The binder covered a patch of helices and loops, with a little strand, on a VapC family toxin from a type II toxin-antitoxin system of a Chloroflexota bacterium. All structures and outcomes described here were computed, and none was measured.

Target sequence: MTAYIDSSAILAIEFREDGYQGVLDRIGEHEDIVASNLVEAEIRAATAREQRTFNQPLHSNITWIYTNRPLTNEFDRVLRVGYLRGADLWHVAVALYASPDPSQISFITLDTRQRNVARELGFQT

Starting minibinder, 65 residues: SEEELAEIVRGLSRDEIIRFIQSYKKAAIETGDPEIRAAYRFLLYYTADNLGPSLDELVFGPPSQ

The predicted pose of the binder on its target:
């Protein structure tokens, strides 16, 4: 089974933020880890703001998703369920883009609102 | 045992440690064996706390080349 992660999951593990052990346990259950190409920008920005050593966000065990069309339909599906702001909306929409059947994807996030929207869409949370 | 696992990883290079730990993850998923899962968790924390690779590097792999 595949897990979609957003940048919050990666940053939580890198910095050992609250909840990171649960993220580790969830990731440890999945051989295939996927993430949006937006994650590099988010990690670089967060790392620069935290004044920490930059770790390379292009990890070899992550399969990176690059979109090749607008995600208008995915945004519409997500927003029918609940409001998410920009980047949080993008991540859920990309997960739908990568697998139109959410029941086959675990959506791993530390954001409660994002997790609730993903659950209502049928992602495993 | 954890003592044996710690001794093994102390003798491995950075790249070997990462591959060793990923093999435990794969085995834990494939077998569902809780002892292998516990070994995977131990290796992650022990290595990140005592050796060179960071936790995110162990979990997500080294940078792609």
């Amino acid at each position: 089974m595949t897990a979609y992660i957003d940048s919050s999951a990666i940053l939580a593990i890198e910095f050992r933020e609250d909840g990171y052990q649960g993220v580790l346990d969830r990731i440890g259950e999945h051989e295939d880890i996927v993430a949006s190409n937006l994650v590099e920008a988010e990690i670089r920005a967060a790392t620069a703001r935290e004044q920490r050593t930059f770790n390379q966000p292009l990890h070899s065990n992550i399969t990176w998703i690059y979109t090749n069309r607008p995600l208008t339909n995915e945004f519409d599906r997500v927003l029918r369920v609940g409001y998410l702001r920009g980047a949080d909306l993008w991540h859920v929409a990309v997960a739908l883009y990568a697998s139109p059947d959410p029941s086959q994807i675990s959506f791993i996030t530390l954001d409660t609102r994002q997790r609730n929207v993903a659950r209502e869409l049928g992602f495993q949370t | 045992s954890e003592e044996e696992l710690a001794e093994i990883v102390r003798g491995l290079s950075r790249d070997e440690i990462i591959r060793f730990i990923q093999s435990y993850k794969k085995a834990a998923i494939e077998t569902g064996d809780p002892e292998i899962r516990a070994a995977y968790r131990f290796l992650l924390y022990y290595t990140a706390d005592n050796l060179g690779p960071s936790l995110d590097e162990l979990v997500f792999g080294p940078p792609s080349q």

At the start, binder helix 2 lay against target residues I27 to E31, and helix 3 crossed target R16, Y20, L24 and D25. Helix 4 reached target I10, I13 and I27, while the tail followed the target loop from Q56 to N61. Every mutation below was made in the binder, on the best design so far, called the incumbent.

## Candidate 1

K25F+I29V+A48L+L55Y altered three helices. K25 had hydrogen-bonded to the backbone of target I27 and H30, and I29 had rested on target E29, H30 and E31. A48 had grazed target R16, and L55 had covered target I13, Y20 and L24. In sum, the prediction was a large setback. The variant could not be placed reliably on the target, and no single mutation could be blamed.

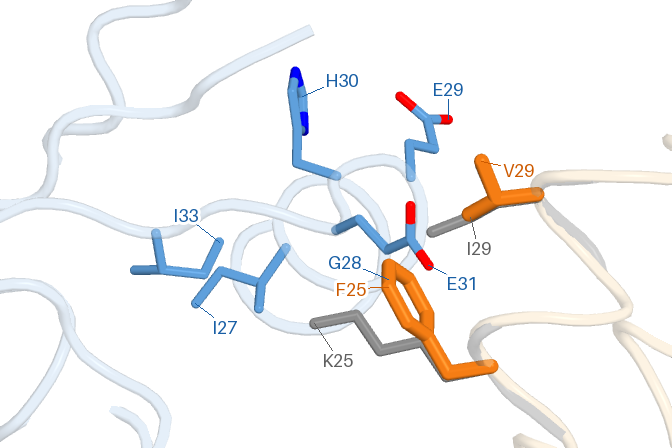
K25F and I29V laid onto the earlier pose near target I27 to E31, with old side chains gray, new ones orange and target residues blue. These views use one predicted model apiece and draw its polar contacts as dashes; the text counts only contacts that most of the models share.

## Candidate 2

D56L replaced a helix 4 aspartate that hydrogen-bonded to target N55 and sat against the like charge of target E14. The variant was expected to bind far more strongly than the incumbent, and took its place. The leucine nestled among target I10, I13, E14, F54 and Q56. It probably both relieved repulsion and buried nonpolar surface, outweighing contacts lost by binder F60 and G61.

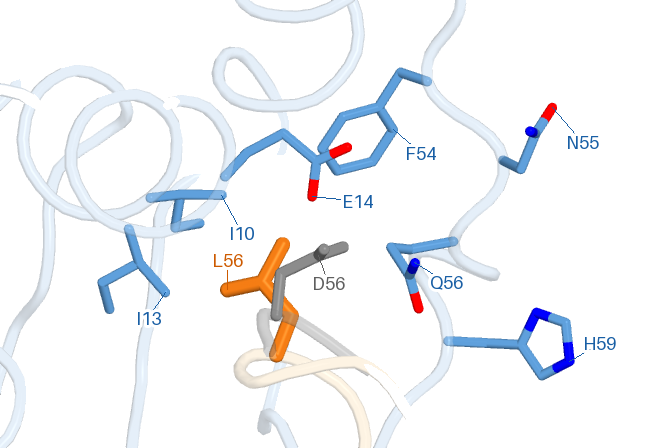
D56L among target I10, I13, E14, F54, N55 and Q56.

## Candidate 3

V59I enlarged a helix 4 valine lying on target L24 and I27. Relative to the incumbent, this made a poorer predicted binder. The isoleucine kept both partners and added target I13, so the contacts did not explain the loss.

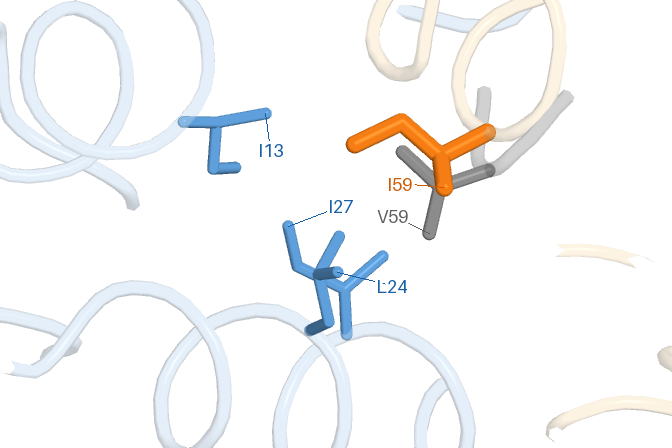
V59I beside target I13, L24 and I27.

## Candidate 4

L55A shortened the helix 4 leucine that touched target I13, R16, Y20 and L24. Against the target, the modelled variant performed far worse than the incumbent. Alanine only brushed target I13, and contacts shifted along binder helices 2 and 3. The leucine probably filled a hydrophobic space that helped seat the whole binder.

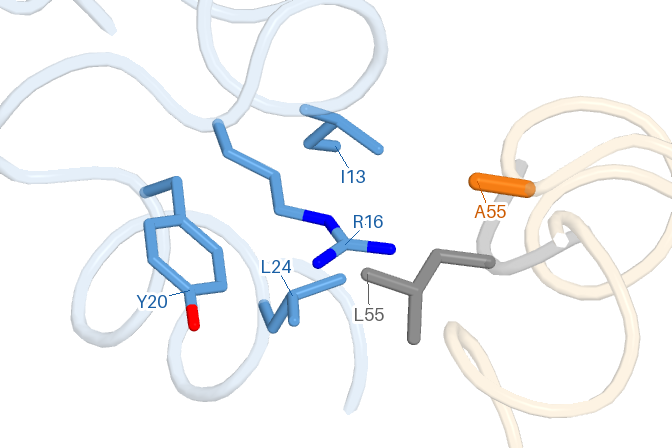
L55A with target I13, R16, Y20 and L24.

## Candidate 5

G61H put a side chain on the glycine just after helix 4, which lightly touched target S60 and N61. In predicted binding, the advantage went to the incumbent by a wide margin. No dependable pose emerged. The tail may have needed glycine's small size or backbone freedom to follow the target loop.

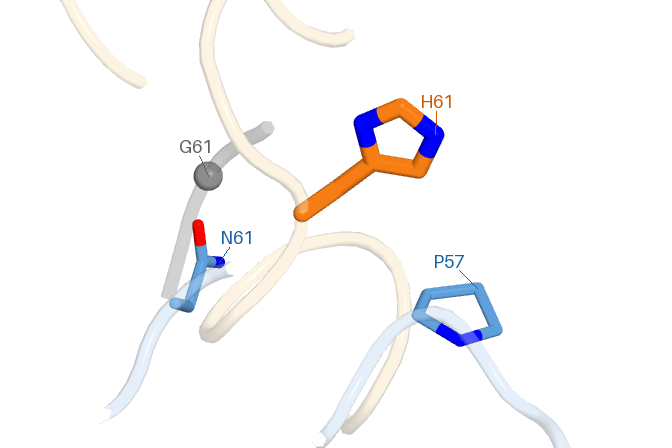
G61H near target P57 and N61.

## Candidate 6

A48D introduced an acid on helix 3, where alanine had scarcely reached target R16. The computed result was a neutral change, and the incumbent stayed. D48 formed a salt bridge with target R16 while binder D49 lost its own, so one bridge apparently just replaced another.

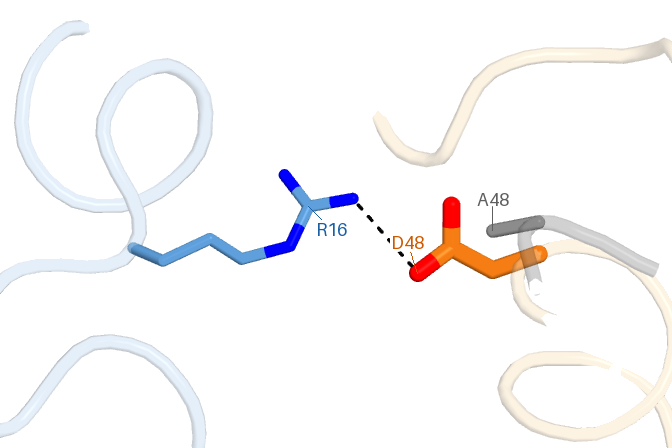
A48D beside target R16.

## Candidate 7

I29F placed a ring on helix 2, where isoleucine had met target E29, H30 and E31. Much weaker binding than the incumbent's was expected. The phenylalanine touched target G28, E29 and E31, but binder K25 lost its hold on target G28 and H30, and binder L55 left target L24. The ring probably disturbed the fit more than a new salt bridge from binder R37 to target E29 could repay.

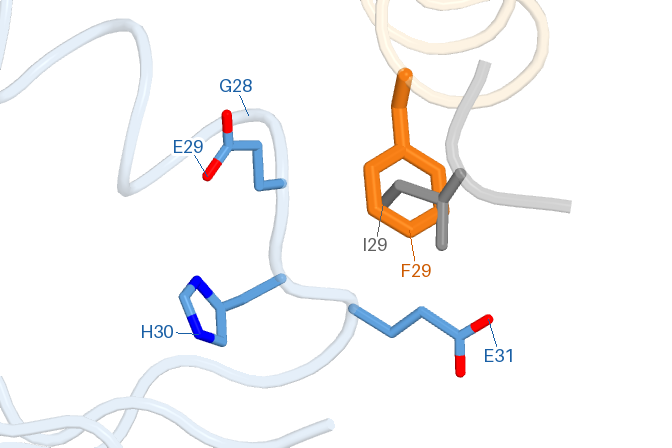
I29F against target G28, E29, H30 and E31.

## Candidate 8

F60L trimmed the helix 4 phenylalanine that contacted target I5, I27, I33 and I62. Relative to the incumbent, it made a better predicted binder, and it was carried forward with D56L. Leucine settled against target I33, S60 and I62. A smaller, more adaptable hydrophobic side chain may have suited this isoleucine-rich site, although the contacts alone did not establish why.

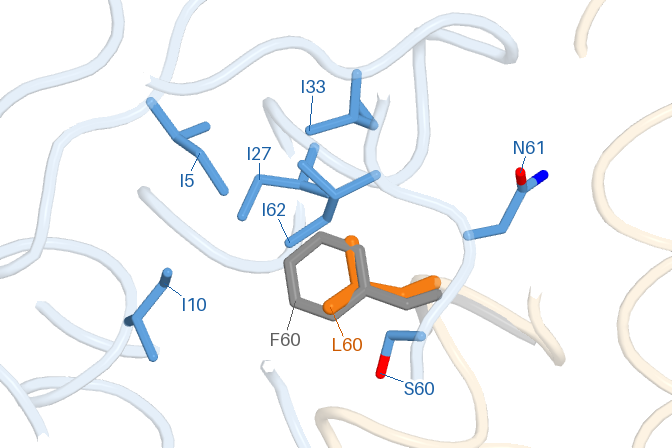
F60L among target I5, I27, I33, S60 and I62.

## Candidate 9

S23A+L56I+V59I+L60F combined a change at S23, which had no stable target partner, with three on helix 4. L56 had touched target I10, I13 and E14; V59, target L24 and I27; and L60, target I33, S60 and I62. The variant was predicted to perform worse than the incumbent. I56 no longer reached target I10, I59 traded target I27 for I13, and F60 regained target I27. Separate comparisons had favored valine over isoleucine at 59 and leucine over phenylalanine at 60, so both changes plausibly contributed.

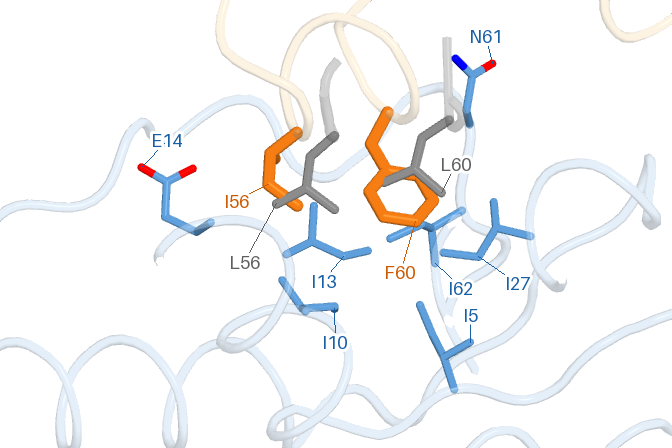
L60F and L56I with target I10, I13, E14, I27 and I62.

## Candidate 10

Y45M removed a helix 3 ring that lay on target Y20 and L24. The incumbent held the advantage in computed binding. Methionine only skimmed target R16, Y20 and L24, and binder L56 lost contact with target E14. A broad, rigid ring probably covered this surface better than a flexible chain.

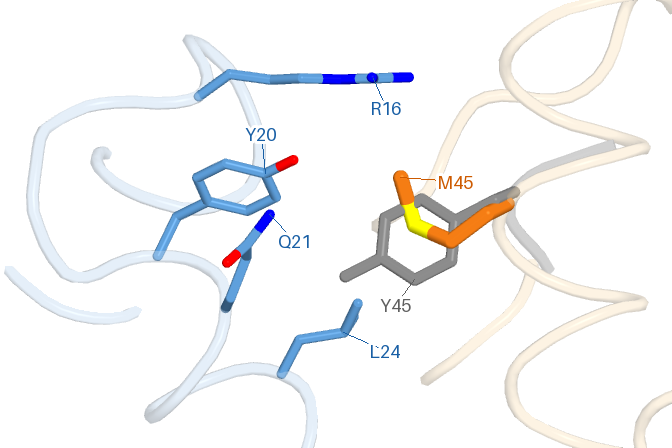
Y45M near target R16, Y20, Q21 and L24.

## Candidate 11

I29E+L55N+L56M+L60A changed four nonpolar residues. I29 had touched target E29 and H30, while the leucines together had covered target I10, I13, E14, Y20, L24, I33, S60 and I62. Overall, this was a severe predicted setback. No convincing complex formed in the model. Lost hydrophobic bulk and an acid placed near target E29 were plausible causes, but could not be separated.

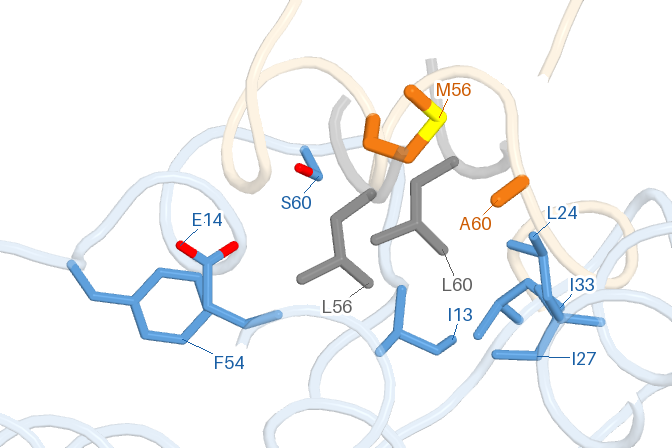
L56M and L60A laid onto the earlier pose near target I13, E14, I33 and S60.

## Candidate 12

K25H+K26R+E30N+L60H fell mostly on helix 2. K25 had engaged target G28 and the H30 backbone, K26 and E30 had sat by target E31, and L60 had met target I33, S60 and I62. The variant was expected to bind far more weakly than the incumbent. Its placement was too uncertain to assign contacts. Any relief of repulsion from target E31 was apparently outweighed.

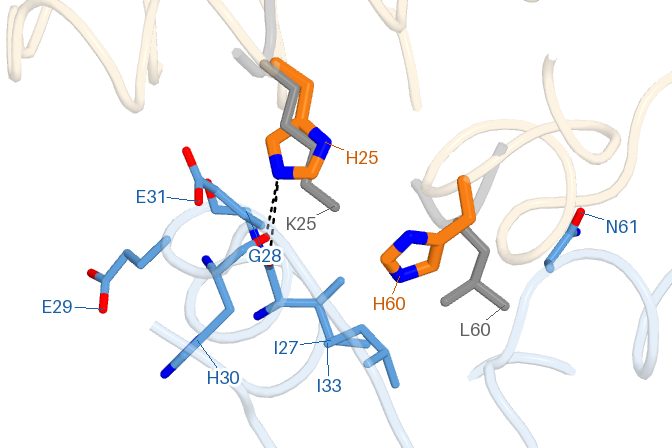
L60H and K25H with target I27, G28, H30, E31 and I33.

## Candidate 13

K25R kept the charge of the lysine that leaned on target G28 and hydrogen-bonded to the backbone of target H30. Compared with the incumbent, it made a much poorer binder in the prediction. Arginine bonded to the backbone of target I27 and H30 but lost the packing against G28, and binder K26 left target E31. Lysine's compact tip probably fitted here better than a broad guanidinium group.

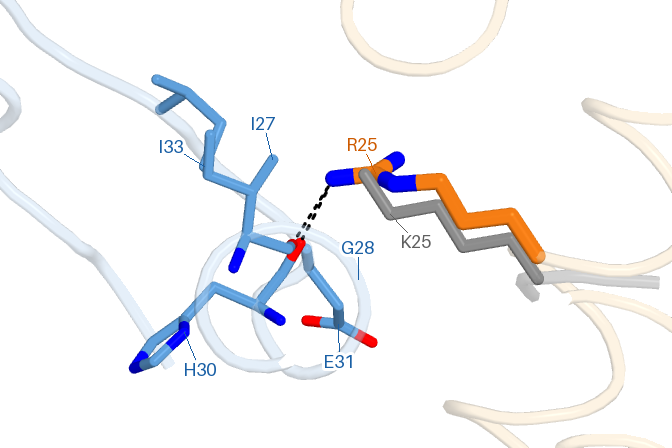
K25R beside target I27, G28, H30 and E31.

## Candidate 14

I29Q put a polar side chain where isoleucine had rested on target E29 and H30. The modelled variant fared far worse against the target than the incumbent did. It found no reliable pose. Together with I29F, this suggested a need for compact nonpolar packing, despite the polar neighbors.

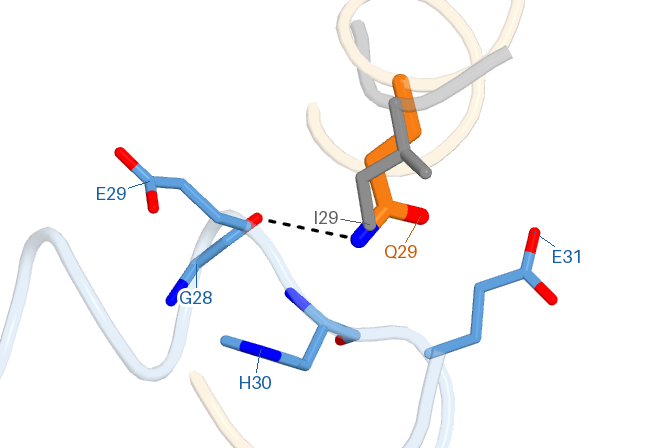
I29Q near target G28, E29, H30 and E31.

## Candidate 15

I29R+L56D+L60Y+P63A spanned the interface. I29 had touched target E29 and H30; L56, target I10, I13 and E14; L60, target I33, S60 and I62; and P63, target S60. Predicted binding heavily favored the incumbent. The binder adopted a different pose, with D56 salt-bridged to target R80 and Y60 hydrogen-bonded to target R77 and the L121 backbone. Charges at formerly hydrophobic positions may have spoiled the original fit.

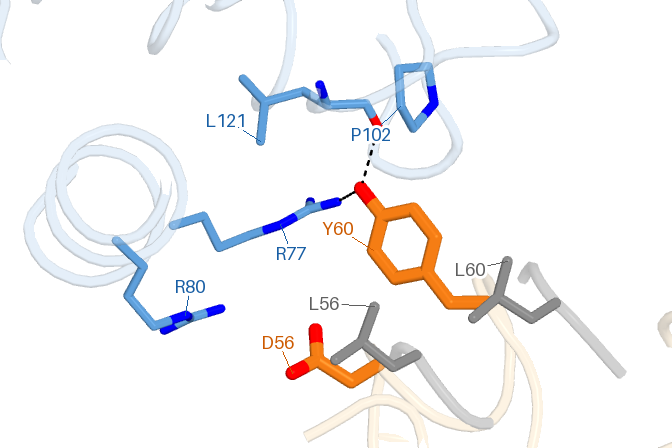
L60Y and L56D near target R77, R80 and L121, with the old binder laid onto the new pose.

## Candidate 16

P53I+S54D+E57R+V59A changed helix 4 and the preceding loop. P53 had lacked a steady partner, S54 and E57 had grazed target Q56, and V59 had lain on target L24 and I27. The net prediction was an improvement, and all four mutations entered the incumbent. R57 hydrogen-bonded to the backbone of target Q56 and H59. I53 made no lasting contact, D54 approached the like charge of target E14, and A59 only brushed target L24 and I27. The new hydrogen bonds may have helped, but no mutation was tested alone.

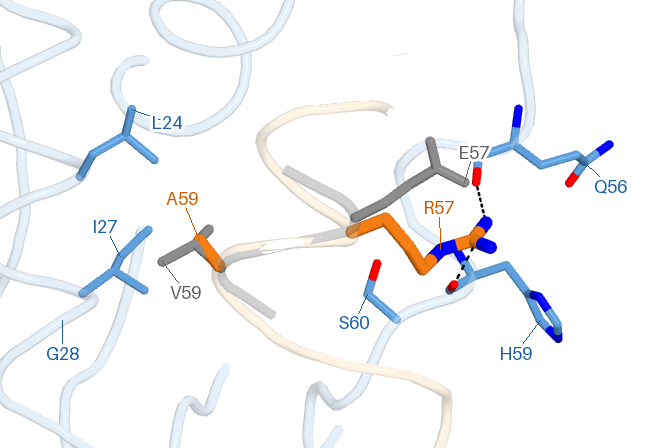
E57R and V59A with target L24, I27, Q56 and H59.

## Candidate 17

L60F restored the original ring where leucine touched target I33, S60 and I62. The variant was expected to show weaker binding than the incumbent. Phenylalanine met target I27, I33 and I62, but binder R57 lost its bond to target H59, and binder L56 left target P57. The ring probably nudged helix 4 out of place, in keeping with the earlier preference for leucine.

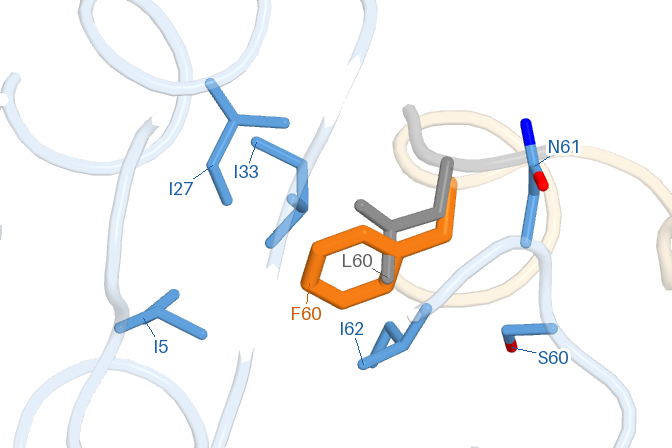
L60F among target I27, I33, S60 and I62.

## The final design

Candidate 16 was the best overall. It carried P53I+S54D+D56L+E57R+V59A+F60L and was predicted to bind far better than the start, with a confidently modelled interface.

Final sequence: SEEELAEIVRGLSRDEIIRFIQSYKKAAIETGDPEIRAAYRFLLYYTADNLGIDLLRLALGPPSQ

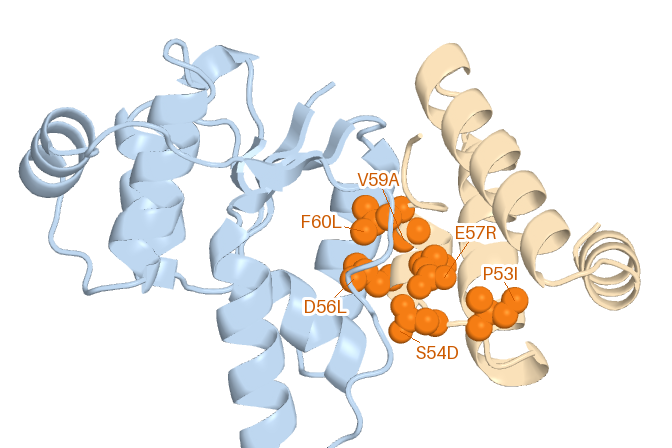
The final complex, with the target pale blue, the binder pale orange and side chains that differ from the start as orange spheres.

## What the target wanted

The predictions favored leucines at binder positions 55, 56 and 60, facing the hydrophobic surface around target I13, L24, I33 and I62. They also favored binder Y45 over target Y20 and L24, lysine at 25 against the backbone of target I27 and H30, isoleucine at 29, and glycine at 61. Arginine at 57 and alanine at 59 were supported only as part of a group, and a second acid near target R16 added nothing.

The choices to avoid, on these predictions, were an acid at binder position 56, a truncated side chain at 55, extra bulk at 59, 60 or 61, and an aromatic or polar residue at 29. Even arginine for lysine at 25 was costly, which suggested that shape mattered there as well as charge.